# Minibinder designs against a RdgB/HAM1 family pyrophosphatase

The target was a non-canonical purine NTP pyrophosphatase of the RdgB/HAM1 family, from the Patescibacteria group.

Target sequence: MNMESITFITGNAAKAQFLSDYFKRPFEHVKLDLPEIQSLDLQEVVEDKAKRAYEHAQKPVLVEDVSLVLLALKKMPGPFIKWFVEALGDQGICDLATQIGDRRAHVEIIFALYDGTNMRTFTGEMDGTIAVEPDGASGFGWDTVFINDGYEITRAKMAEKDKEEWRVTGMRDKALVKMHEYFNNQEK

Starting binder sequence: MSIYISDELLEEMKEIFKEELSKRISKEKLDKFLDKFEIFMKNIAKGDDDYEETGKKMLKTLN

Computed backbone of the complex, before any changes:
């Protein structure tokens, strides 16, 4: 399986653009409105998503999903973070961390590549804290509220200040480095 | 679009909140939070537009 045969299943143009920027080429991307299982296990969610996407597309697919956990809440909200952000907003996520009294967070992305036979996954992670209040306007969904360990600004402010540093310190880049190595090893 | 959330998953999530939030908030606040959390999750599973409002109500229980 080569990179050129893969369709990225996403309805989010920014996610597709990140992929294209990383590999310095356009990627075919398609939105599919498919039922999704949900669990607190991000690996399980993303693998099911890949299988369902393949059954619909009948060709190699790439999918991804994201988890944000508040360490004080063990595994939560986990893969449900997107509904928490939609319901509470950026400020609501900050307020939740304030009410809990512990701002430590761990975020994870998993890309899953599936061709109908072989499933391959590529993971990237970031440790950090939830800000007291949202700051900035750039980046992905909760970038306005997440501060990487070792930094004092949100990812949104980092992206405004130095887009390259935002990219290389991010969980997506860390996952895509592994995916890139996989494709390089396949094409010998 | 619908998502599937089993009763077992919902109870697992509620037990995690009980265990971890009981260390940080009163029993009264925790009970109210869990009631709203259950409604919030069920609205998400149904694709009900009300999940945004029930999420806000859930957060308010912590005030």
């Amino acid at each position: 399986m080569n990179m050129e045969s893969i369709t990225f299943i996403t309805g989010n143009a920014a996610k597709a653009q990140f992929l294209s920027d990383y590999f310095k080429r356009p990627f075919e991307h398609v939105k599919l409105d498919l039922p999704e299982i949900q669990s607190l296990d991000l690996q399980e969610v993303v693998e099911d998503k890949a299988k369902r996407a393949y059954e619909h597309a009948q060709k190699p697919v790439l999918v991804e999903d994201v988890s944000l956990v508040l360490l004080a809440l063990k595994k939560m909200p986990g893969p449900f973070i997107k509904w928490f952000v939609e319901a509470l907003g950026d400020q609501g996520i900050c307020d939740l961390a304030t009410q809990i009294g512990d701002r430590r967070a761990h975020v994870e992305i998993i890309f899953a590549l599936y061709d109908g036979t072989n499933m391959r996954t590529f993971t990237g992670e970031m440790d950090g804290t939830i800000a007291v209040e949202p700051d900035g306007a750039s980046g992905f969904g909760w970038d306005t509220v997440f501060i990487n360990d070792g930094y004092e600004i949100t990812r949104a402010k980092m992206a405004e200040k130095d887009k390259e540093e935002w990219r290389v310190t991010g969980m997506r880049d860390k996952a895509l480095v592994k995916m890139h190595e996989y494709f390089n090893n396949q094409e010998k | 679009m619908s998502i599937y959330i089993s009763d077992e998953l919902l109870e697992e999530m509620k037990e995690i909140f009980k265990e971890e939030l009981s260390k940080r908030i009163s029993k009264e606040k925790l009970d109210k939070f869990l009631d709203k959390f259950e409604i919030f999750m069920k609205n998400i599973a149904k694709g009900d537009d009300d999940y945004e409002e029930t999420g806000k109500k859930m957060l308010k229980t912590l005030n």

All structures and binding outcomes here came from computational prediction, not from measurement.

## Design 1: L9->K

Summary for L9->K: a large predicted setback relative to the starting binder. L9, in the binder's first helix, had packed against target S39, L40 and F80, whereas lysine found no steady partner. The salt bridges from binder E12 to target K75 and from binder E20 to target K74 also disappeared. A charged side chain probably suited this largely nonpolar patch poorly, and the starting binder remained the best design so far.

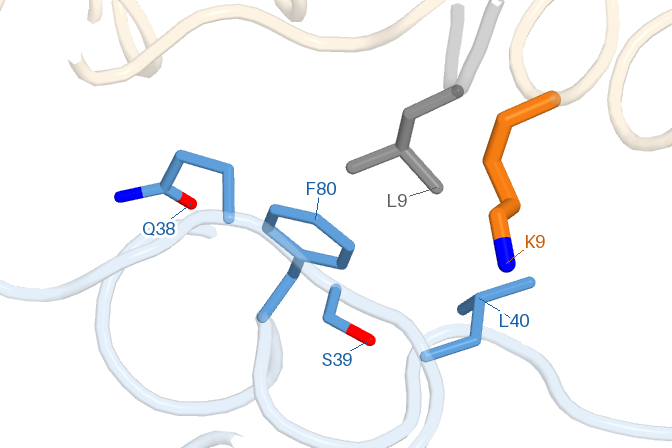
L9->K beside target Q38, S39, L40 and F80, with the old side chain in gray, the new one in orange and target residues in blue. Dashes in these pictures mark polar contacts in a single prediction; a bond that most other predictions lack is treated as absent in the text.

## Design 2: I3->E

I3->E was likely a wash for predicted binding. In the binder's N-terminal loop, I3 had rested on target Q38 and W83, while glutamate lay against target P35 instead. Binder I5 lost target F80, but binder E20 picked up target A72 and binder Y51 picked up target E86. These gains and losses may have roughly cancelled, and the substitution was not kept.

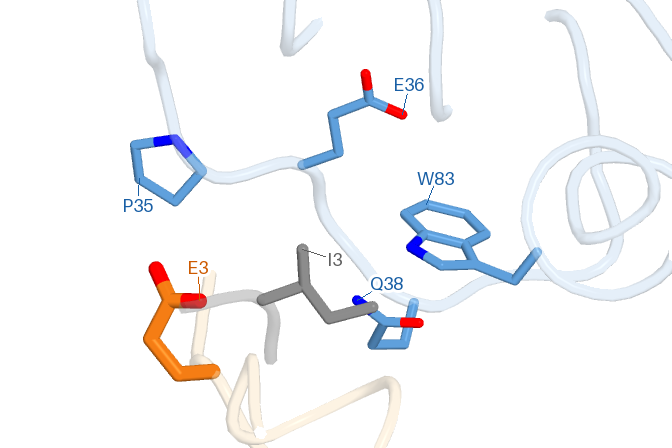
I3->E with target P35, E36, Q38 and W83.

## Design 3: M58->A

When the binder took on M58->A, its predicted engagement with the target was impaired. M58 had reached from the third helix to target F84, and alanine made no lasting contact. A methyl group was presumably too short to cover the aromatic ring, and a new contact between binder Y51 and target E86 did not make up the difference. The starting binder stayed ahead.

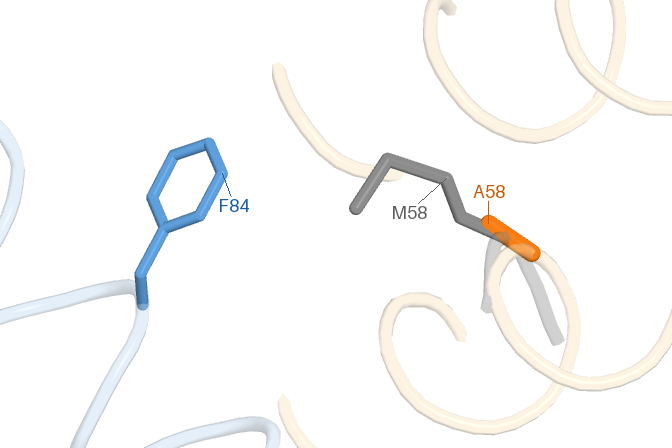
M58->A with target F84.

## Design 4: M1->Y/M58->L

In the model, M1->Y/M58->L rendered the binder far less sticky toward the target. The terminal M1 had touched target D33 and M58 had touched target F84, but neither replacement held a steady contact. New interactions from binder E20 to target A72 and from binder R24 to the backbone of target Q99 did not compensate.

Leucine, like alanine, missed target F84, which suggested that methionine's reach mattered in the starting binder. The loss could not be divided between the two substitutions, and both were dropped.

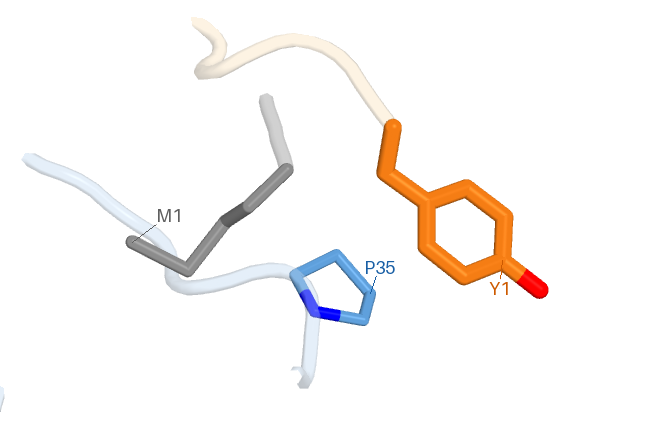
M1->Y near target P35, with the old binder laid onto the new pose.

## Design 5: F40->L

With F40->L present, the binder's hold on the target was predicted to loosen. F40, in the second helix, had packed against target F84 and A87, and the smaller leucine reached only A87. Binder F17 now met target F84, but binder I5, M13 and E52 each lost a contact. The larger aromatic ring probably filled this space better, and F40 was retained.

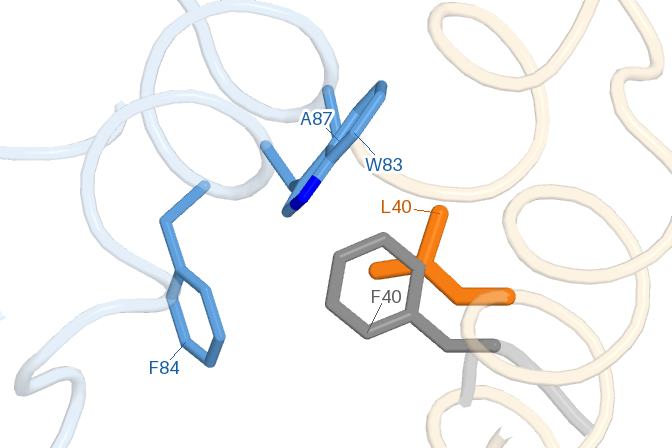
F40->L with target W83, F84 and A87.

## Design 6: E52->K

Summary for E52->K: a predicted improvement. This third-helix position packed against target A87 both before and after the substitution. Elsewhere, binder Y51 added a contact with target E86, and binder L59 added one with target D95.

Replacing a negative charge with a positive one near the acidic target E86 may have eased repulsion, although no salt bridge appeared. This became the best design so far, and K52 was carried forward.

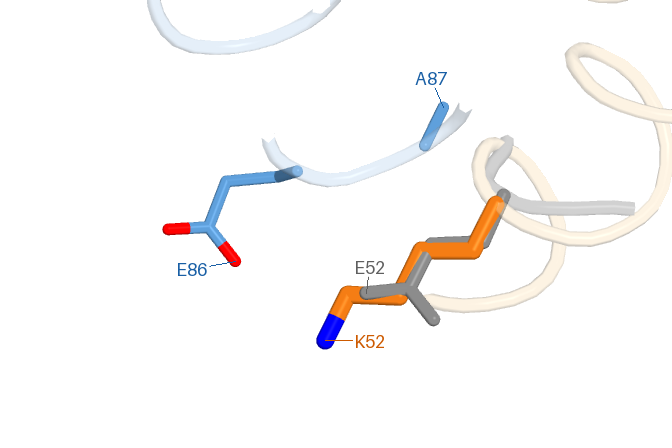
E52->K with target E86 and A87.

## Design 7: I16->L/R24->L

I16->L/R24->L was likely an improvement in predicted binding over the K52 design. Both positions lay in the first helix. I16 had touched only target M76 in that design, while leucine reached K74 as well. L24 kept the contact that arginine had made with target I100, plausibly offering it a better nonpolar match.

Binder Y4 gained backbone hydrogen bonds to target E36 and Q38, and binder E12 gained a contact with target L40. Binder E20 and L59 stopped packing against target K74 and D95, respectively. Neither leucine was tested alone, so the credit belonged to the pair. Both joined K52 in the best design so far.

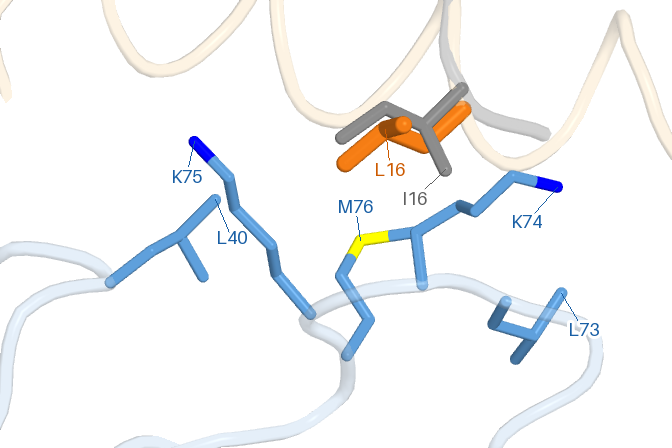
I16->L with target L40, L73, K74, K75 and M76.

## Design 8: I3->V/Y51->M

When the binder took on I3->V/Y51->M, its modelled engagement was severely impaired. Valine lost the contacts that I3 had made with target Q38 and W83. In the third helix, methionine kept Y51's contacts with target E86 and A87 but missed W83.

Both backbone hydrogen bonds from binder Y4 vanished too, along with the contact between binder I5 and target F80. Withdrawing two side chains from target W83 may have unsettled the binder's N-terminal loop. Neither substitution was kept.

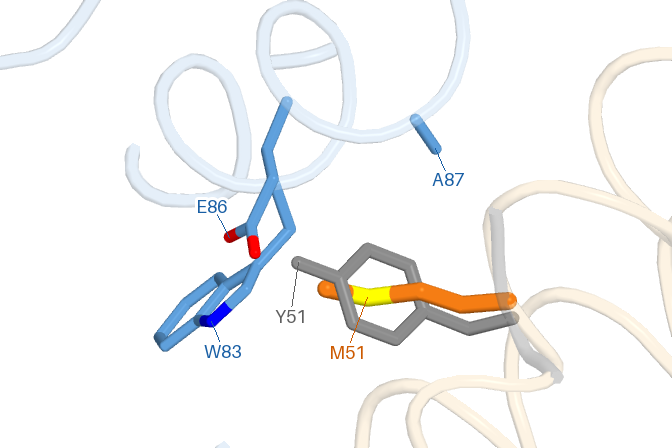
Y51->M with target W83, E86 and A87.

## Design 9: M41->A

M41->A rendered the binder less sticky in the prediction. M41 had packed from the second helix onto target F80, which alanine only grazed. Despite some new contacts elsewhere, the salt bridge from binder E12 to target K75 was lost, as were contacts from binder L16 and F17. Shortening the side chain probably left a gap beside the target's ring, and M41 stayed.

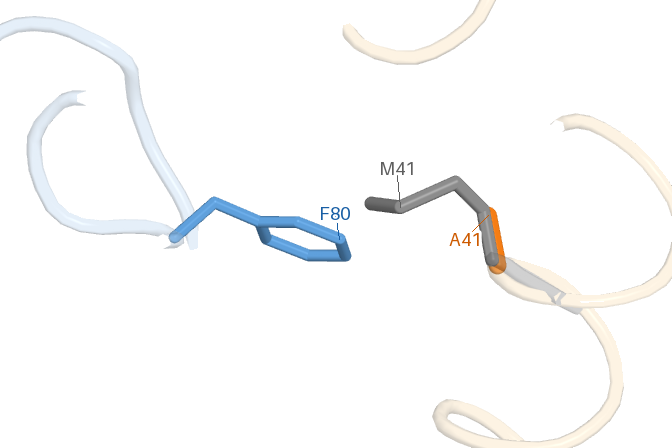
M41->A with target F80.

## Design 10: I3->V/Y4->K

With I3->V/Y4->K present, the computed hold on the target loosened. This time V3 kept the contacts with target Q38 and W83, so valine did not inevitably break them. K4 preserved tyrosine's backbone hydrogen bonds to target E36 and Q38, which need no particular side chain, but it placed a positive charge close to target R52.

Repulsion was a plausible cause, though lysine was not tested alone, and binder L16 and F17 also lost contacts with target K74 and F84, respectively. The best design so far was unchanged.

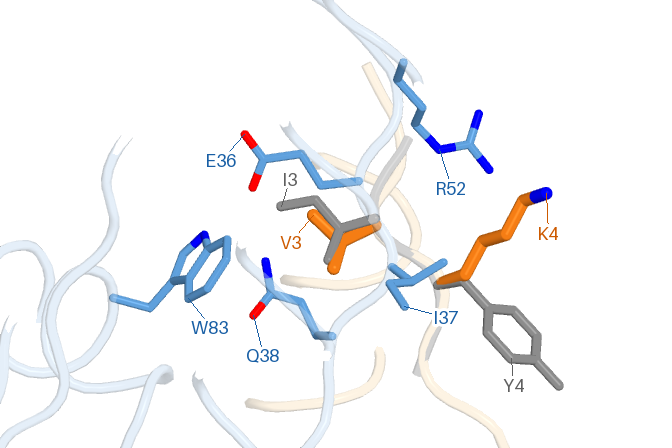
I3->V/Y4->K with target E36, I37, Q38, R52 and W83.

## Design 11: E20->R/N63->K

Summary for E20->R/N63->K: a neutral change in predicted binding. R20, in the first helix, kept glutamate's contacts with target A72 and L73. It also packed against target I100 and hydrogen-bonded to that residue's backbone. At the C-terminus, N63 had only brushed target Q99, whereas lysine formed a salt bridge with target D95.

Binder E19 gained a salt bridge to target K74, while binder Y4 lost its hydrogen bond to target Q38. The added polar interactions brought no clear benefit, perhaps because water competes well for such groups. The pair was not carried forward.

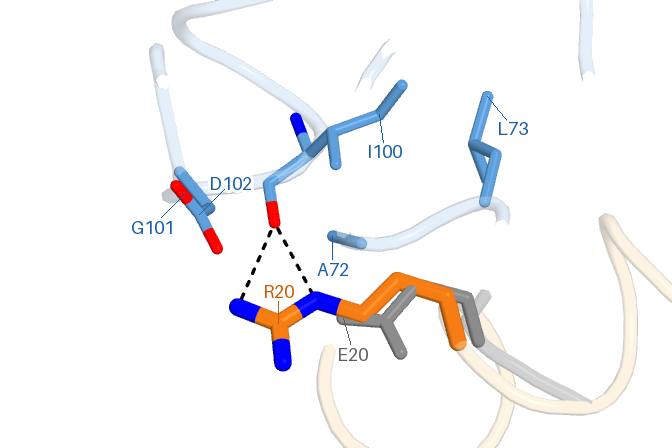
E20->R with target A72, L73, I100, G101 and D102.

## Design 12: K56->R

K56->R was likely a wash, according to the model. K56, in the third helix, had donated a hydrogen bond to the backbone of target A87. Arginine kept the positive charge but only skimmed target A87 and L88. That hydrogen bond therefore seemed to contribute little, and lysine stayed in place.

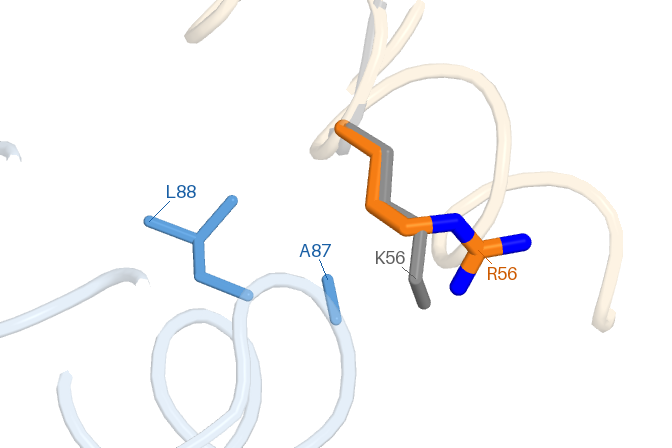
K56->R with target A87 and L88.

## Design 13: M13->Q/Y51->M

When the binder took on M13->Q/Y51->M, its predicted engagement was sharply impaired. M13, in the first helix, had packed against target L40, M76 and F80, and glutamine kept only the first two. M51 again missed target W83 while still touching E86 and A87.

Binder L9 also lost target F80, and binder Y4 lost both backbone hydrogen bonds. Poorer coverage of two target aromatic rings offered a reasonable explanation, and both substitutions were set aside.

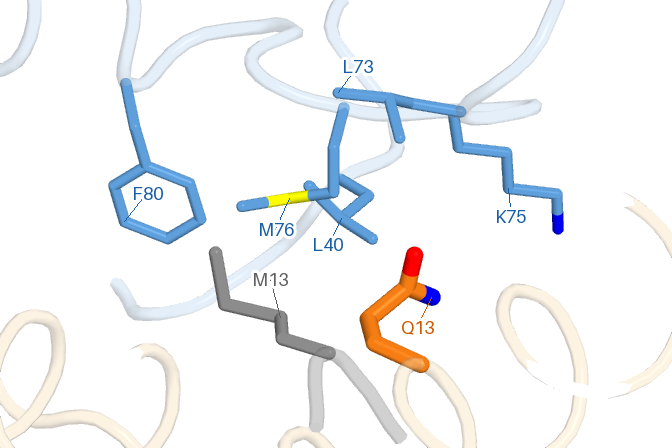
M13->Q, paired here with Y51->M, with target L40, L73, K75, M76 and F80 drawn.

## Design 14: I5->M/E12->D

In the model, I5->M/E12->D rendered the binder much less sticky. In the N-terminal loop, M5 kept isoleucine's contact with target F80 and added Q38. In the first helix, E12 had packed against target L40 and formed a salt bridge with K75, but aspartate did neither.

Aspartate carries the same charge on a chain one carbon shorter, so it probably lacked the reach. Methionine could have contributed as well, since binder L9 lost target F80 and binder Y4 lost its bond to target E36. Binder F17 also left target F84. Neither substitution was kept.

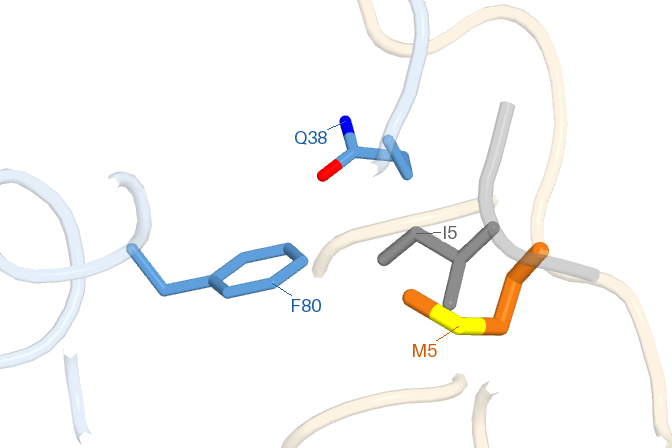
I5->M with target Q38 and F80.

## Design 15: M13->Q

With M13->Q alone, the binder's hold was predicted to loosen. Glutamine kept target L40 but lost M76 and F80, and the binder shifted on the target. Binder I3 left target Q38 and W83, and binder Y4 lost its bond to target E36, although binder E20 gained a salt bridge with target K74.

A polar amide appeared to suit this hydrophobic cluster poorly, and M13 was retained. The setback was smaller than in design 13, suggesting that Y51->M had added to the damage there.

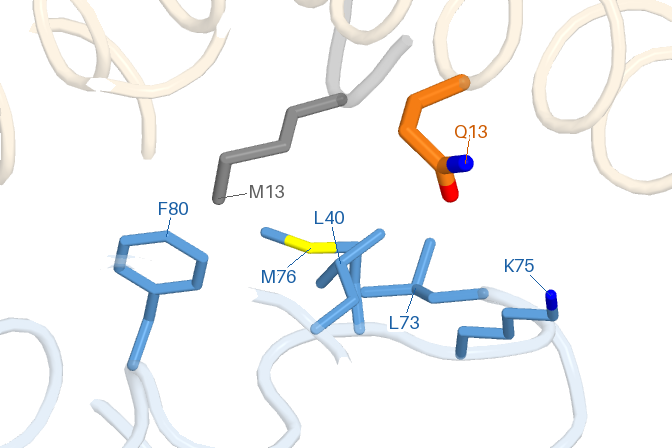
M13->Q on its own, with target L40, L73, K75, M76 and F80.

## What the target wanted from a binder

The best overall was design 7, which carried I16->L/R24->L/E52->K. It was predicted to bind far better than the starting binder, with a confidently modelled interface.

Final binder sequence: MSIYISDELLEEMKELFKEELSKLISKEKLDKFLDKFEIFMKNIAKGDDDYKETGKKMLKTLN

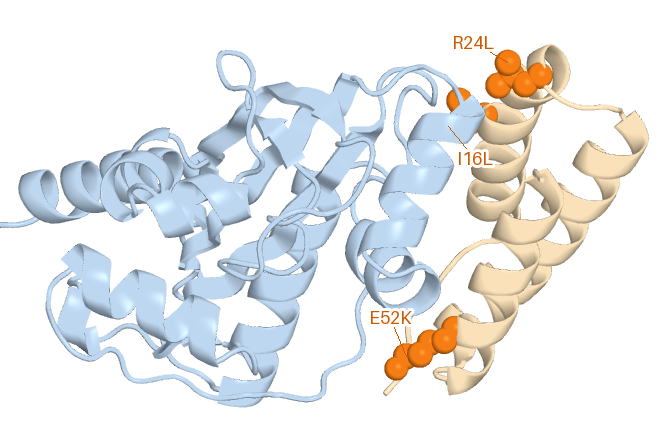
The final complex, with the target in pale blue, the binder in pale orange and side chains that differ from the start as orange spheres.

The predictions favored nonpolar side chains large enough to cover the target's hydrophobic surface. Binder L9, M13 and M41 met target F80, binder F17 and F40 met target F84, and binder I3, I44 and Y51 met target W83. Aromatic rings appeared preferable at binder positions 40 and 51, and leucines at 16 and 24 were favored as a pair. Binder M58 did better than alanine in the starting design, although it had no steady contact in the final one.

Among polar features, the models favored lysine at binder position 52, near target E86. They also appeared to favor a glutamate at binder position 12 to reach target K75, and an N-terminal loop whose backbone paired with target E36 and Q38. Binder positions 3, 20, 56 and 63 tolerated the charged replacements tried, without a clear gain.

The predictions argued against charged or polar side chains at binder positions 9 and 13, and against smaller ones at 40, 41 and 58. More tentatively, because these came in paired substitutions, they argued against shortening binder E12 or placing a positive charge at binder position 4 beside target R52.